A minibinder against the DUF4783 domain-containing protein of Emticicia

The target, a DUF4783 domain-containing protein from Emticicia or possibly one domain of it, had this sequence: MKYLMSAIVFIFLTSATRPNDDDSKRSREDNELADRIRMSFRGGNPRMLASCLNQHVELVIDSEKIDFQKISAQQAEQIFKSFFQKNPPLAFQYVYQGASNADLRYSVGTYRSRNKDFLVYILVRRADANKYVIDTIQFREG

The starting design, a helical minibinder of 70 residues, had this one: QEEELLELILKHFKDFLEIIFKHVPNPEEALKALQDFIEFFKKKISSPELVEKLKKFGEEEFFEYFSSKQ

The two are predicted to dock like this:
Amino acid sequence: MKYLMSAIVFIFLTSATRPNDDDSKRSREDNELADRIRMSFRGGNPRMLASCLNQHVELVIDSEKIDFQKISAQQAEQIFKSFFQKNPPLAFQYVYQGASNADLRYSVGTYRSRNKDFLVYILVRRADANKYVIDTIQFREG
Amino acid sequence: QEEELLELILKHFKDFLEIIFKHVPNPEEALKALQDFIEFFKKKISSPELVEKLKKFGEEEFFEYFSSKQ
């Protein structure tokens, strides 16, 4: 039943669209990546999403039994293409964003599609002083 | 019925925590992240009992994860 996934999404969605109000922990480059990720999901754009990845990334899509610990961004792009074709986008929202004290950022988003809904877990790492990339992205069906 | 909902909530919570704990190797930083997440939930959930269950579950997962890393 989809109500159980909706209950978790409901808890997150009643919390607001800004999961953290502490902007001192986020640079402009980090916010720009988060926006690019959001636009990629809302447009169902596999190339744009893949452009946010590290050269190699951990990718999980539990509904497809995909679990790669290390896959290239180019290979991930093809998987994203198939994913968006099977699950055309209706909405994407961040429901939680947090940070370690170092170069790690972690977030949860909700991806609603015409087929299934997913929680999307995203781990972002600072690759250098001015660049953030996705190290891990996981799609979990509720 | 309510227990099925709680189990699903805890499953998704566990999945999220495992991602954080895997990638935040310093246990003090990982515990801080857990505590911040619980404080986030306290502001959003009207049920003190559910918040306490989430807190207990999260602390148990934290200790289990970092104990197994010995």

The site lay mainly on the target's strands, which offered aromatic and aliphatic side chains such as Y96, Y106, Y121 and L123 among charged ones such as E58, R125, D135 and R140. The target's N-terminal segment lay nearby. All structures and effects described here came from prediction and had no experimental confirmation. Each step was compared with the baseline, the best design up to that point.

The first step made two swaps in the binder's second helix, F40M and F41Y. The starting design had no reliable placement on the target, so neither phenylalanine had known partners. Carrying the pair, the binder was predicted to bind worse than the baseline. It too lacked a reliable placement, leaving no contacts to explain the loss.

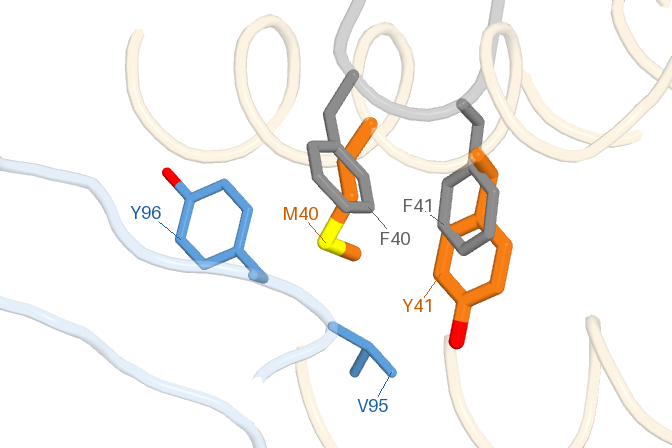
Binder swaps F40M and F41Y near target V95 and Y96, with old side chains in gray, new ones in orange and target residues in blue. In every panel, a dashed line is a polar contact in that particular model; the description keeps to bonds found in a majority of the models.

Next came I19M, in the first helix of the still unplaced binder. Predicted affinity was raised far above the baseline, and the swap was kept. The binder now took a defined position, with M19 against target Y121, L123 and T136. Methionine is long, flexible and unbranched, and it probably reached between these side chains where isoleucine, which branches next to the backbone, could not.

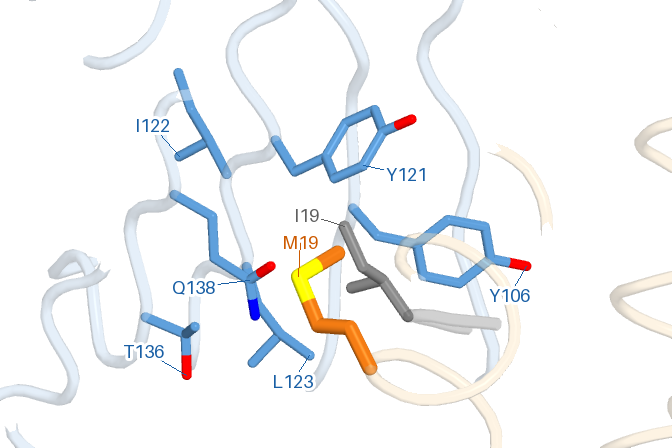
Binder I19M among target Y106, Y121, I122, L123, T136 and Q138.

M19T then put threonine in place of the methionine lying on target Y121, L123 and T136. The modelled effect on binding was strongly unfavorable, and the binder lost its defined position. Threonine is short, polar and branched like isoleucine, so the result supported the idea that this patch needed a nonpolar side chain with reach.

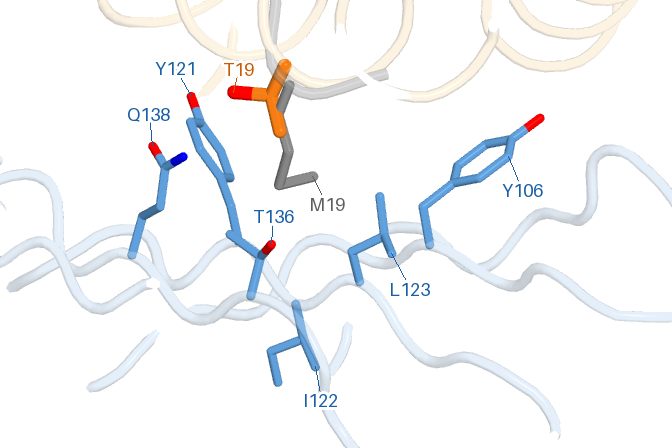
Binder M19T with target Y106, Y121, I122, L123, T136 and Q138.

The following step combined L5N, L8E and D15Y in the first helix. Binder L5 had no lasting partner, L8 lay on target G142, and D15 formed a salt bridge with target R140. Predicted affinity after these swaps stood about level with the baseline, which was retained. The binder shifted: its N5 and E8 only grazed target A7 and S6, while Y15 lay against target Y121 and R140. Aromatic packing may have offset the lost salt bridge, though the shift made the accounting uncertain.

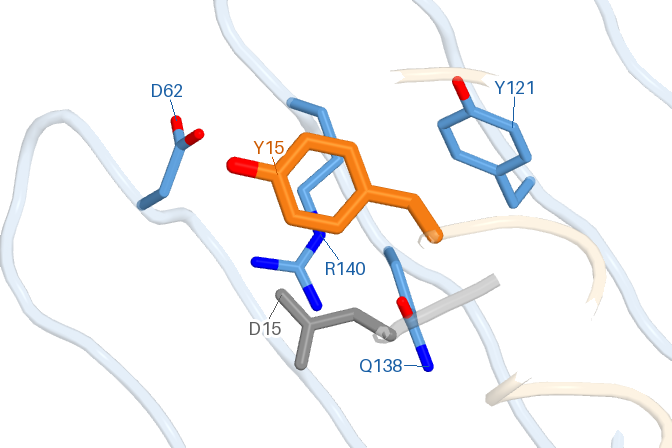
Binder D15Y with target D62, Y121, Q138 and R140.

F37R replaced a second-helix phenylalanine that rested on target Y96. With this swap, the binder was expected to bind far worse than the baseline. No dependable complex emerged. Arginine probably failed because it put a charge, costly to strip of water, where two aromatic rings had met.

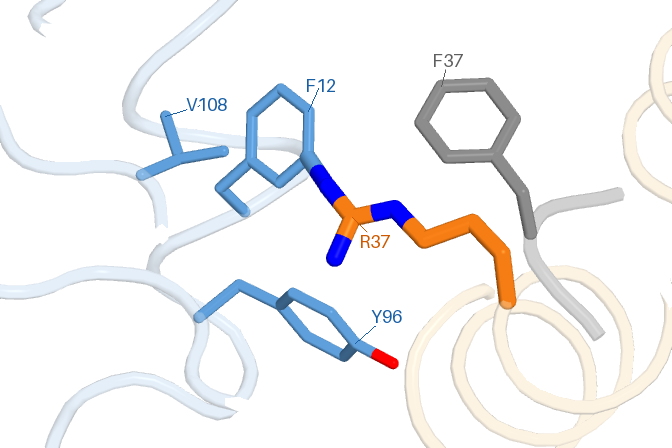
Binder F37R with target F12, Y96 and V108.

D15E and F40M were tried together, altering the binder's salt bridge to target R140 and another of its contacts with target Y96. Relative to the baseline, computed affinity was lowered. E15 kept the bridge and added a hydrogen bond to target Y121, but came close to the like charge of target D62. M40 touched target F12 and Y96. Charge repulsion or the loss of the ring could each have been responsible.

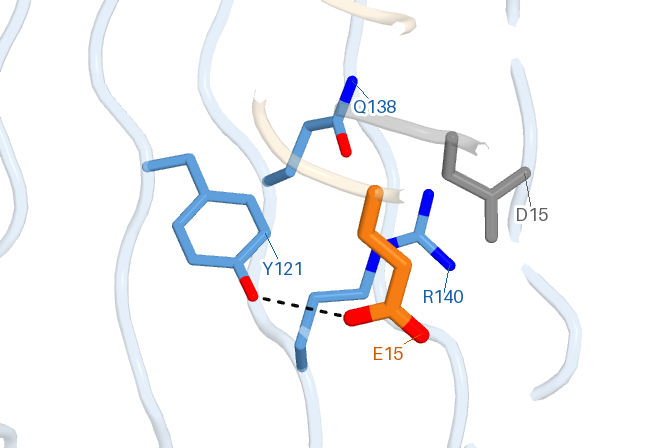
Binder D15E with target Y121, Q138 and R140.

F16M and H23E changed two first-helix residues. Binder F16 sat among target Y96, V108 and Y121, and H23 leaned on target L123. The pair was strongly unfavorable for predicted binding, and the binder could no longer be placed with confidence. Removing a well-surrounded ring was one plausible cause, and bringing an acid toward target E58 and D135 was another. The step did not separate them.

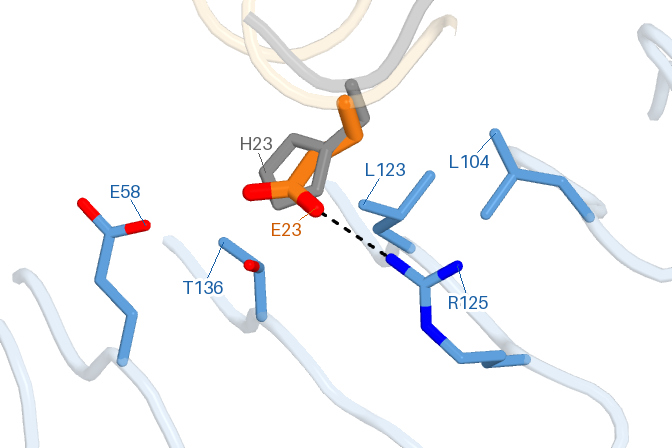
Binder H23E with target E58, L104, L123, R125 and T136.

H12K replaced a first-helix histidine that lay against target L119, Y121 and R140. Its backbone was hydrogen bonded to Y121, and it made another hydrogen bond to the backbone of target E141. Modelled affinity after the swap stood above the baseline, and this design took its place. K12 kept both bonds and now rested on target I8 and L119, while binder M19 gained contact with target I122. The flexible lysine may have let the helix settle more closely on the strands.

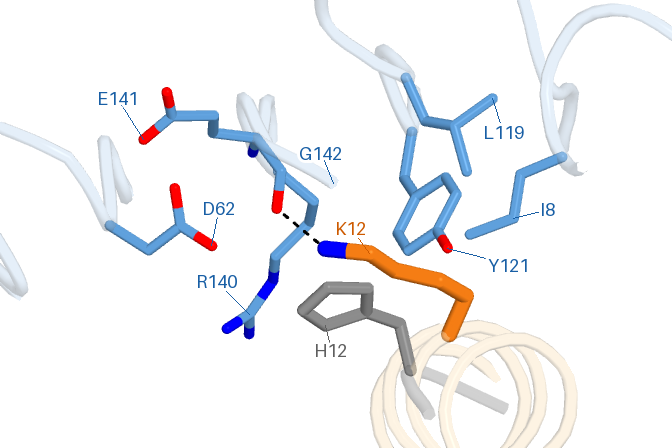
Binder H12K with target I8, D62, L119, Y121, R140, E141 and G142.

The next step joined L5R, D15S and I45E. Binder L5 now touched target L4 and A7, D15 still paired with target R140, and the loop residue I45 lay on target I11. Carrying all three, the binder was predicted to bind much like the baseline, and they were not kept. It shifted, R5 and S15 made only glancing contacts, and E45 made none that lasted. The salt bridge and these peripheral contacts therefore seemed dispensable, unless the shift had compensated for them.

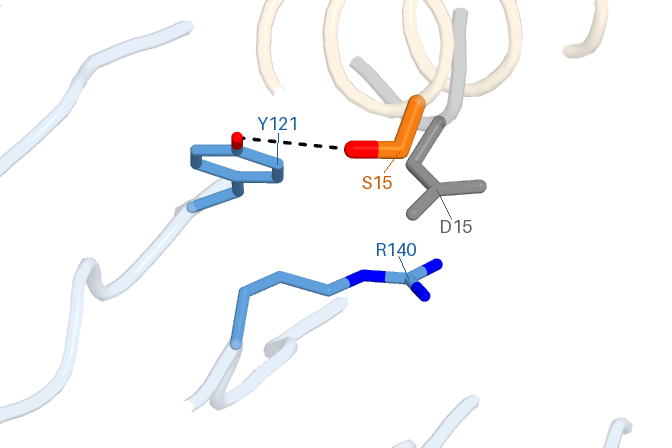
Binder D15S with target Y121 and R140.

F41L and K44H followed, both in the second helix. Binder F41 touched target F12, and K44 lay against target S15 with a backbone hydrogen bond to it. Expected affinity was lowered relative to the baseline. H44 preserved the contacts of the lysine, whereas L41 no longer reached the target. That lost contact may have mattered in this arrangement, but the histidine could not be cleared of blame.

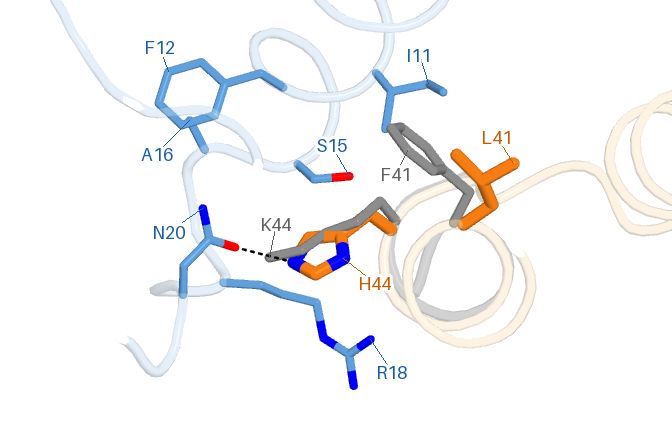
Binder K44H and F41L with target I11, F12, S15, A16, R18 and N20.

L5Q was tested alone, replacing the binder leucine that rested on target L4 and A7. Its computed effect on binding was unfavorable. Q5 kept the contact with target L4 but lost A7. Reduced nonpolar packing was a possible cause, though a tentative one, since asparagine and arginine here had accompanied no net loss in combined steps.

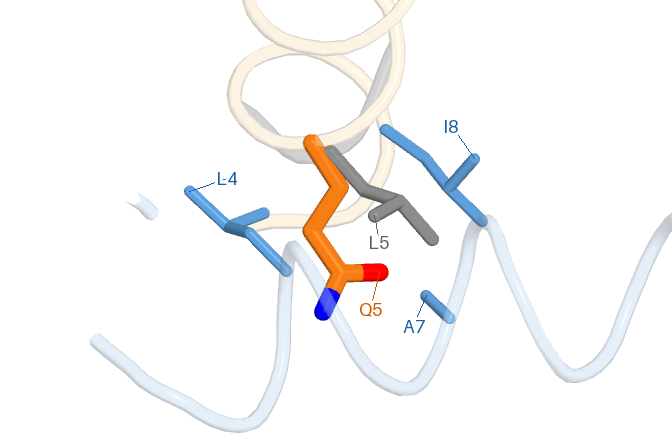
Binder L5Q with target L4, A7 and I8.

L5F, D15Q and M19L came as a set. Binder L5 touched target L4 and A7, D15 paired with target R140, and M19 by now spanned target Y121, I122, L123, T136 and Q138. Predicted affinity after the swaps stood below the baseline. F5 lay on target A7 and F10, Q15 touched target Y121 and R140 without a salt bridge, and L19 reached only target L123 and T136. Hydrogen bonds from binder H23 to target T136 and binder E29 to target N101 also disappeared. Leucine's shorter reach fitted the earlier results at position 19, although its share of the loss was not isolated.

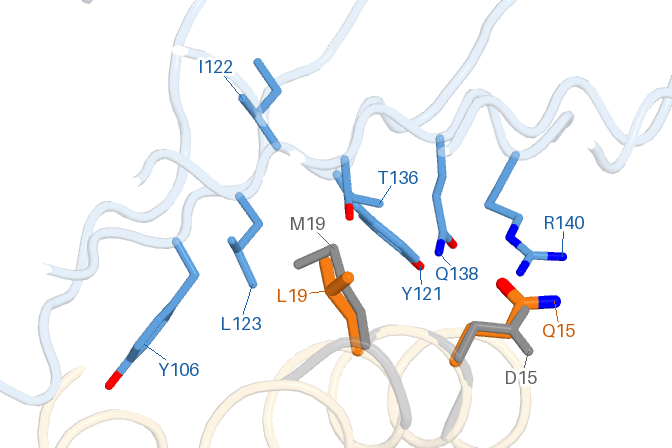
Binder M19L and D15Q with target Y106, Y121, I122, L123, T136, Q138 and R140.

K22F replaced a first-helix lysine that formed a salt bridge with target E58 and a hydrogen bond with target Q69. The resulting binder was predicted to bind worse than the baseline. F22 found no stable partner. A phenyl ring offers neither charge nor a hydrogen bond donor, and this polar edge apparently gave it nothing to rest on.

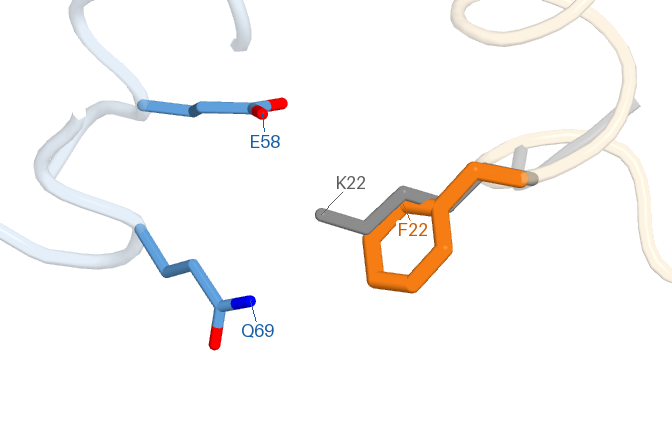
Binder K22F with target E58 and Q69.

L8I altered a binder leucine that now lay on target L4 and I8. Modelled affinity was neither clearly raised nor lowered, and the baseline stayed. The isoleucine made no persistent contact, which suggested that the leucine's packing had contributed little.

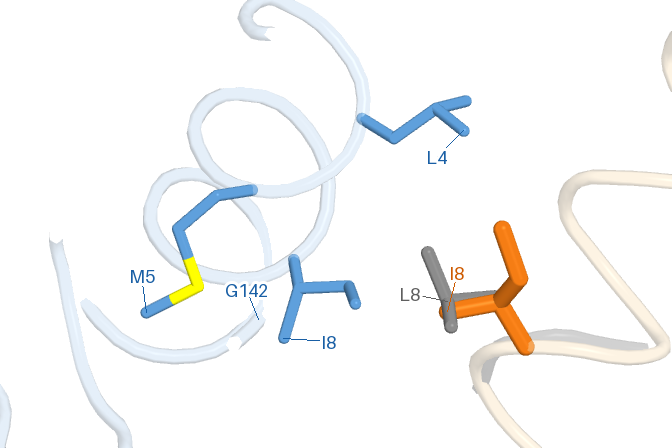
Binder L8I with target L4, M5, I8 and G142.

L5Q then returned alongside H23K and K44N. Binder L5 touched target L4 and A7, H23 lay on target L123 and T136 and hydrogen bonded to the latter, and K44 engaged target S15. The combination was favorable for predicted binding and became the baseline. The binder shifted, bringing Q5 against target M1, L4 and M5 and taking its N44 and F41 out of steady contact. K23 still rested on target L123 and gained a salt bridge with target D135, despite the nearby positive charge of target R125. Since L5Q alone had been unfavorable, the new bridge was an attractive explanation, but K44N or the shift could also have contributed.

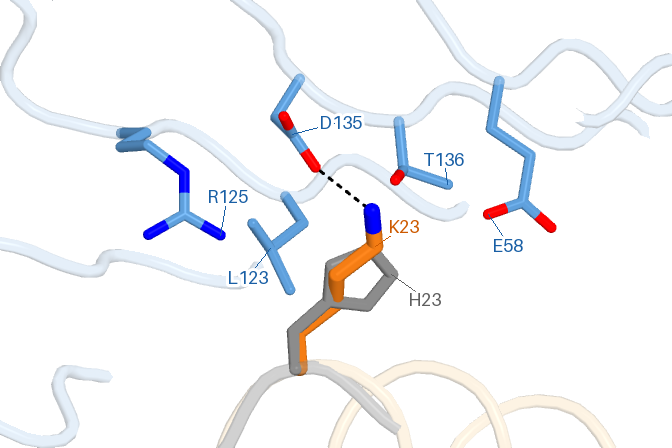
Binder H23K with target E58, L123, R125, D135 and T136.

N26S, in a binder loop, was paired with F41L. Neither old residue had a lasting contact with the target at this stage. Computed affinity after the pair stood above the baseline, and both swaps were carried forward. Neither new residue engaged the target, and binder F40 lost its contact with target V95, so the contacts did not explain the gain. F41L had earlier been part of a loss, when the phenylalanine still touched target F12, so its effect may have depended on context.

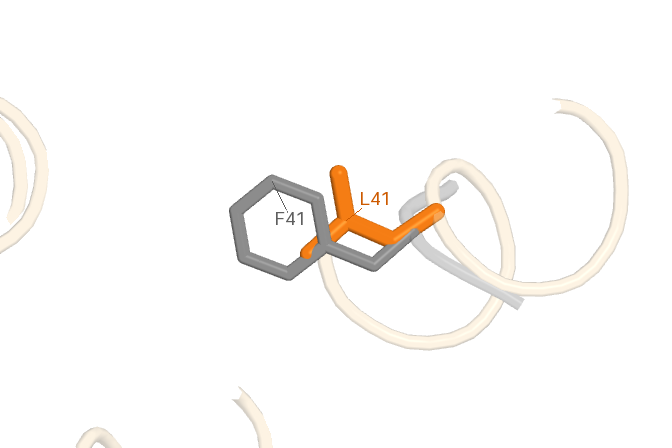
Binder F41L, with no target residue close enough to be drawn.

F13I and F40L replaced a first-helix ring that only brushed target Y121 and a second-helix ring that lay on target Y96. Carrying them, the binder was expected to bind far worse than the baseline, and its placement became unreliable. F40 may have been needed against the tyrosine, or F13 may have supported the binder's own fold. Neither swap was tested alone.

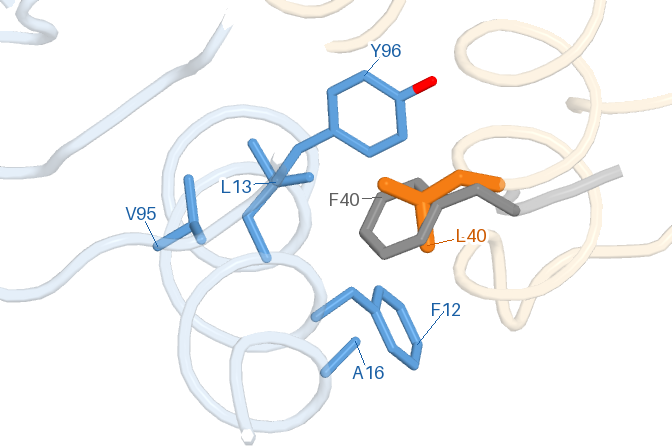
Binder F40L with target F12, L13, A16, V95 and Y96.

The best design carried L5Q, H12K, I19M, H23K, N26S, F41L and K44N. It had a confidently modelled interface and was predicted to bind far better than the start. Its sequence was: QEEEQLELILKKFKDFLEMIFKKVPSPEEALKALQDFIEFLKKNISSPELVEKLKKFGEEEFFEYFSSKQ

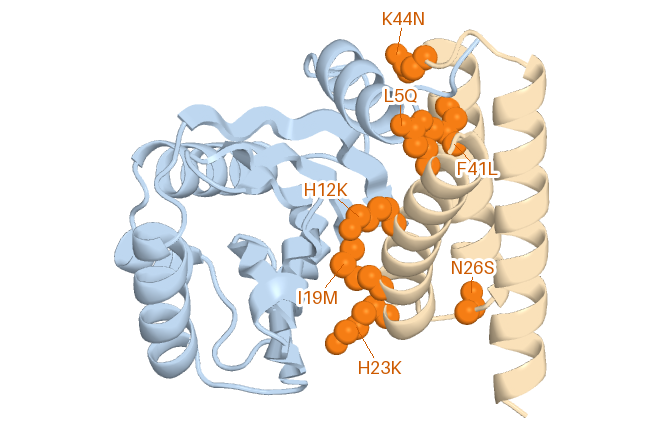
The final complex, with the target in pale blue, the binder in pale orange and side chains that differ from the start as orange spheres.

The predictions favored a nonpolar center on the target's strands. Its clearest requirement was a long, unbranched side chain at binder position 19, where methionine spanned target Y121, I122, L123, T136 and Q138. Binder F16, F37 and F40 gathered around target Y96, and every step that replaced one of them fared worse, although only F37 was changed alone. Binder I20 and A33 on target Y106, and V24 on target L104, extended this surface but were never varied.

Around that center, the predictions favored lysines: binder K12 along target L119 and bonded to target Y121 and E141, K22 against target E58 and Q69, and, less certainly, K23 against target D135. Binder D15 paired with target R140 but appeared replaceable, and contacts with the target's N-terminal segment varied from model to model. The changes to avoid were a short or branched residue at binder position 19, a positive charge at 37, a nonpolar ring at 22 and, on the evidence of combined swaps only, an acid at 23 or the loss of the rings at 13, 16 and 40.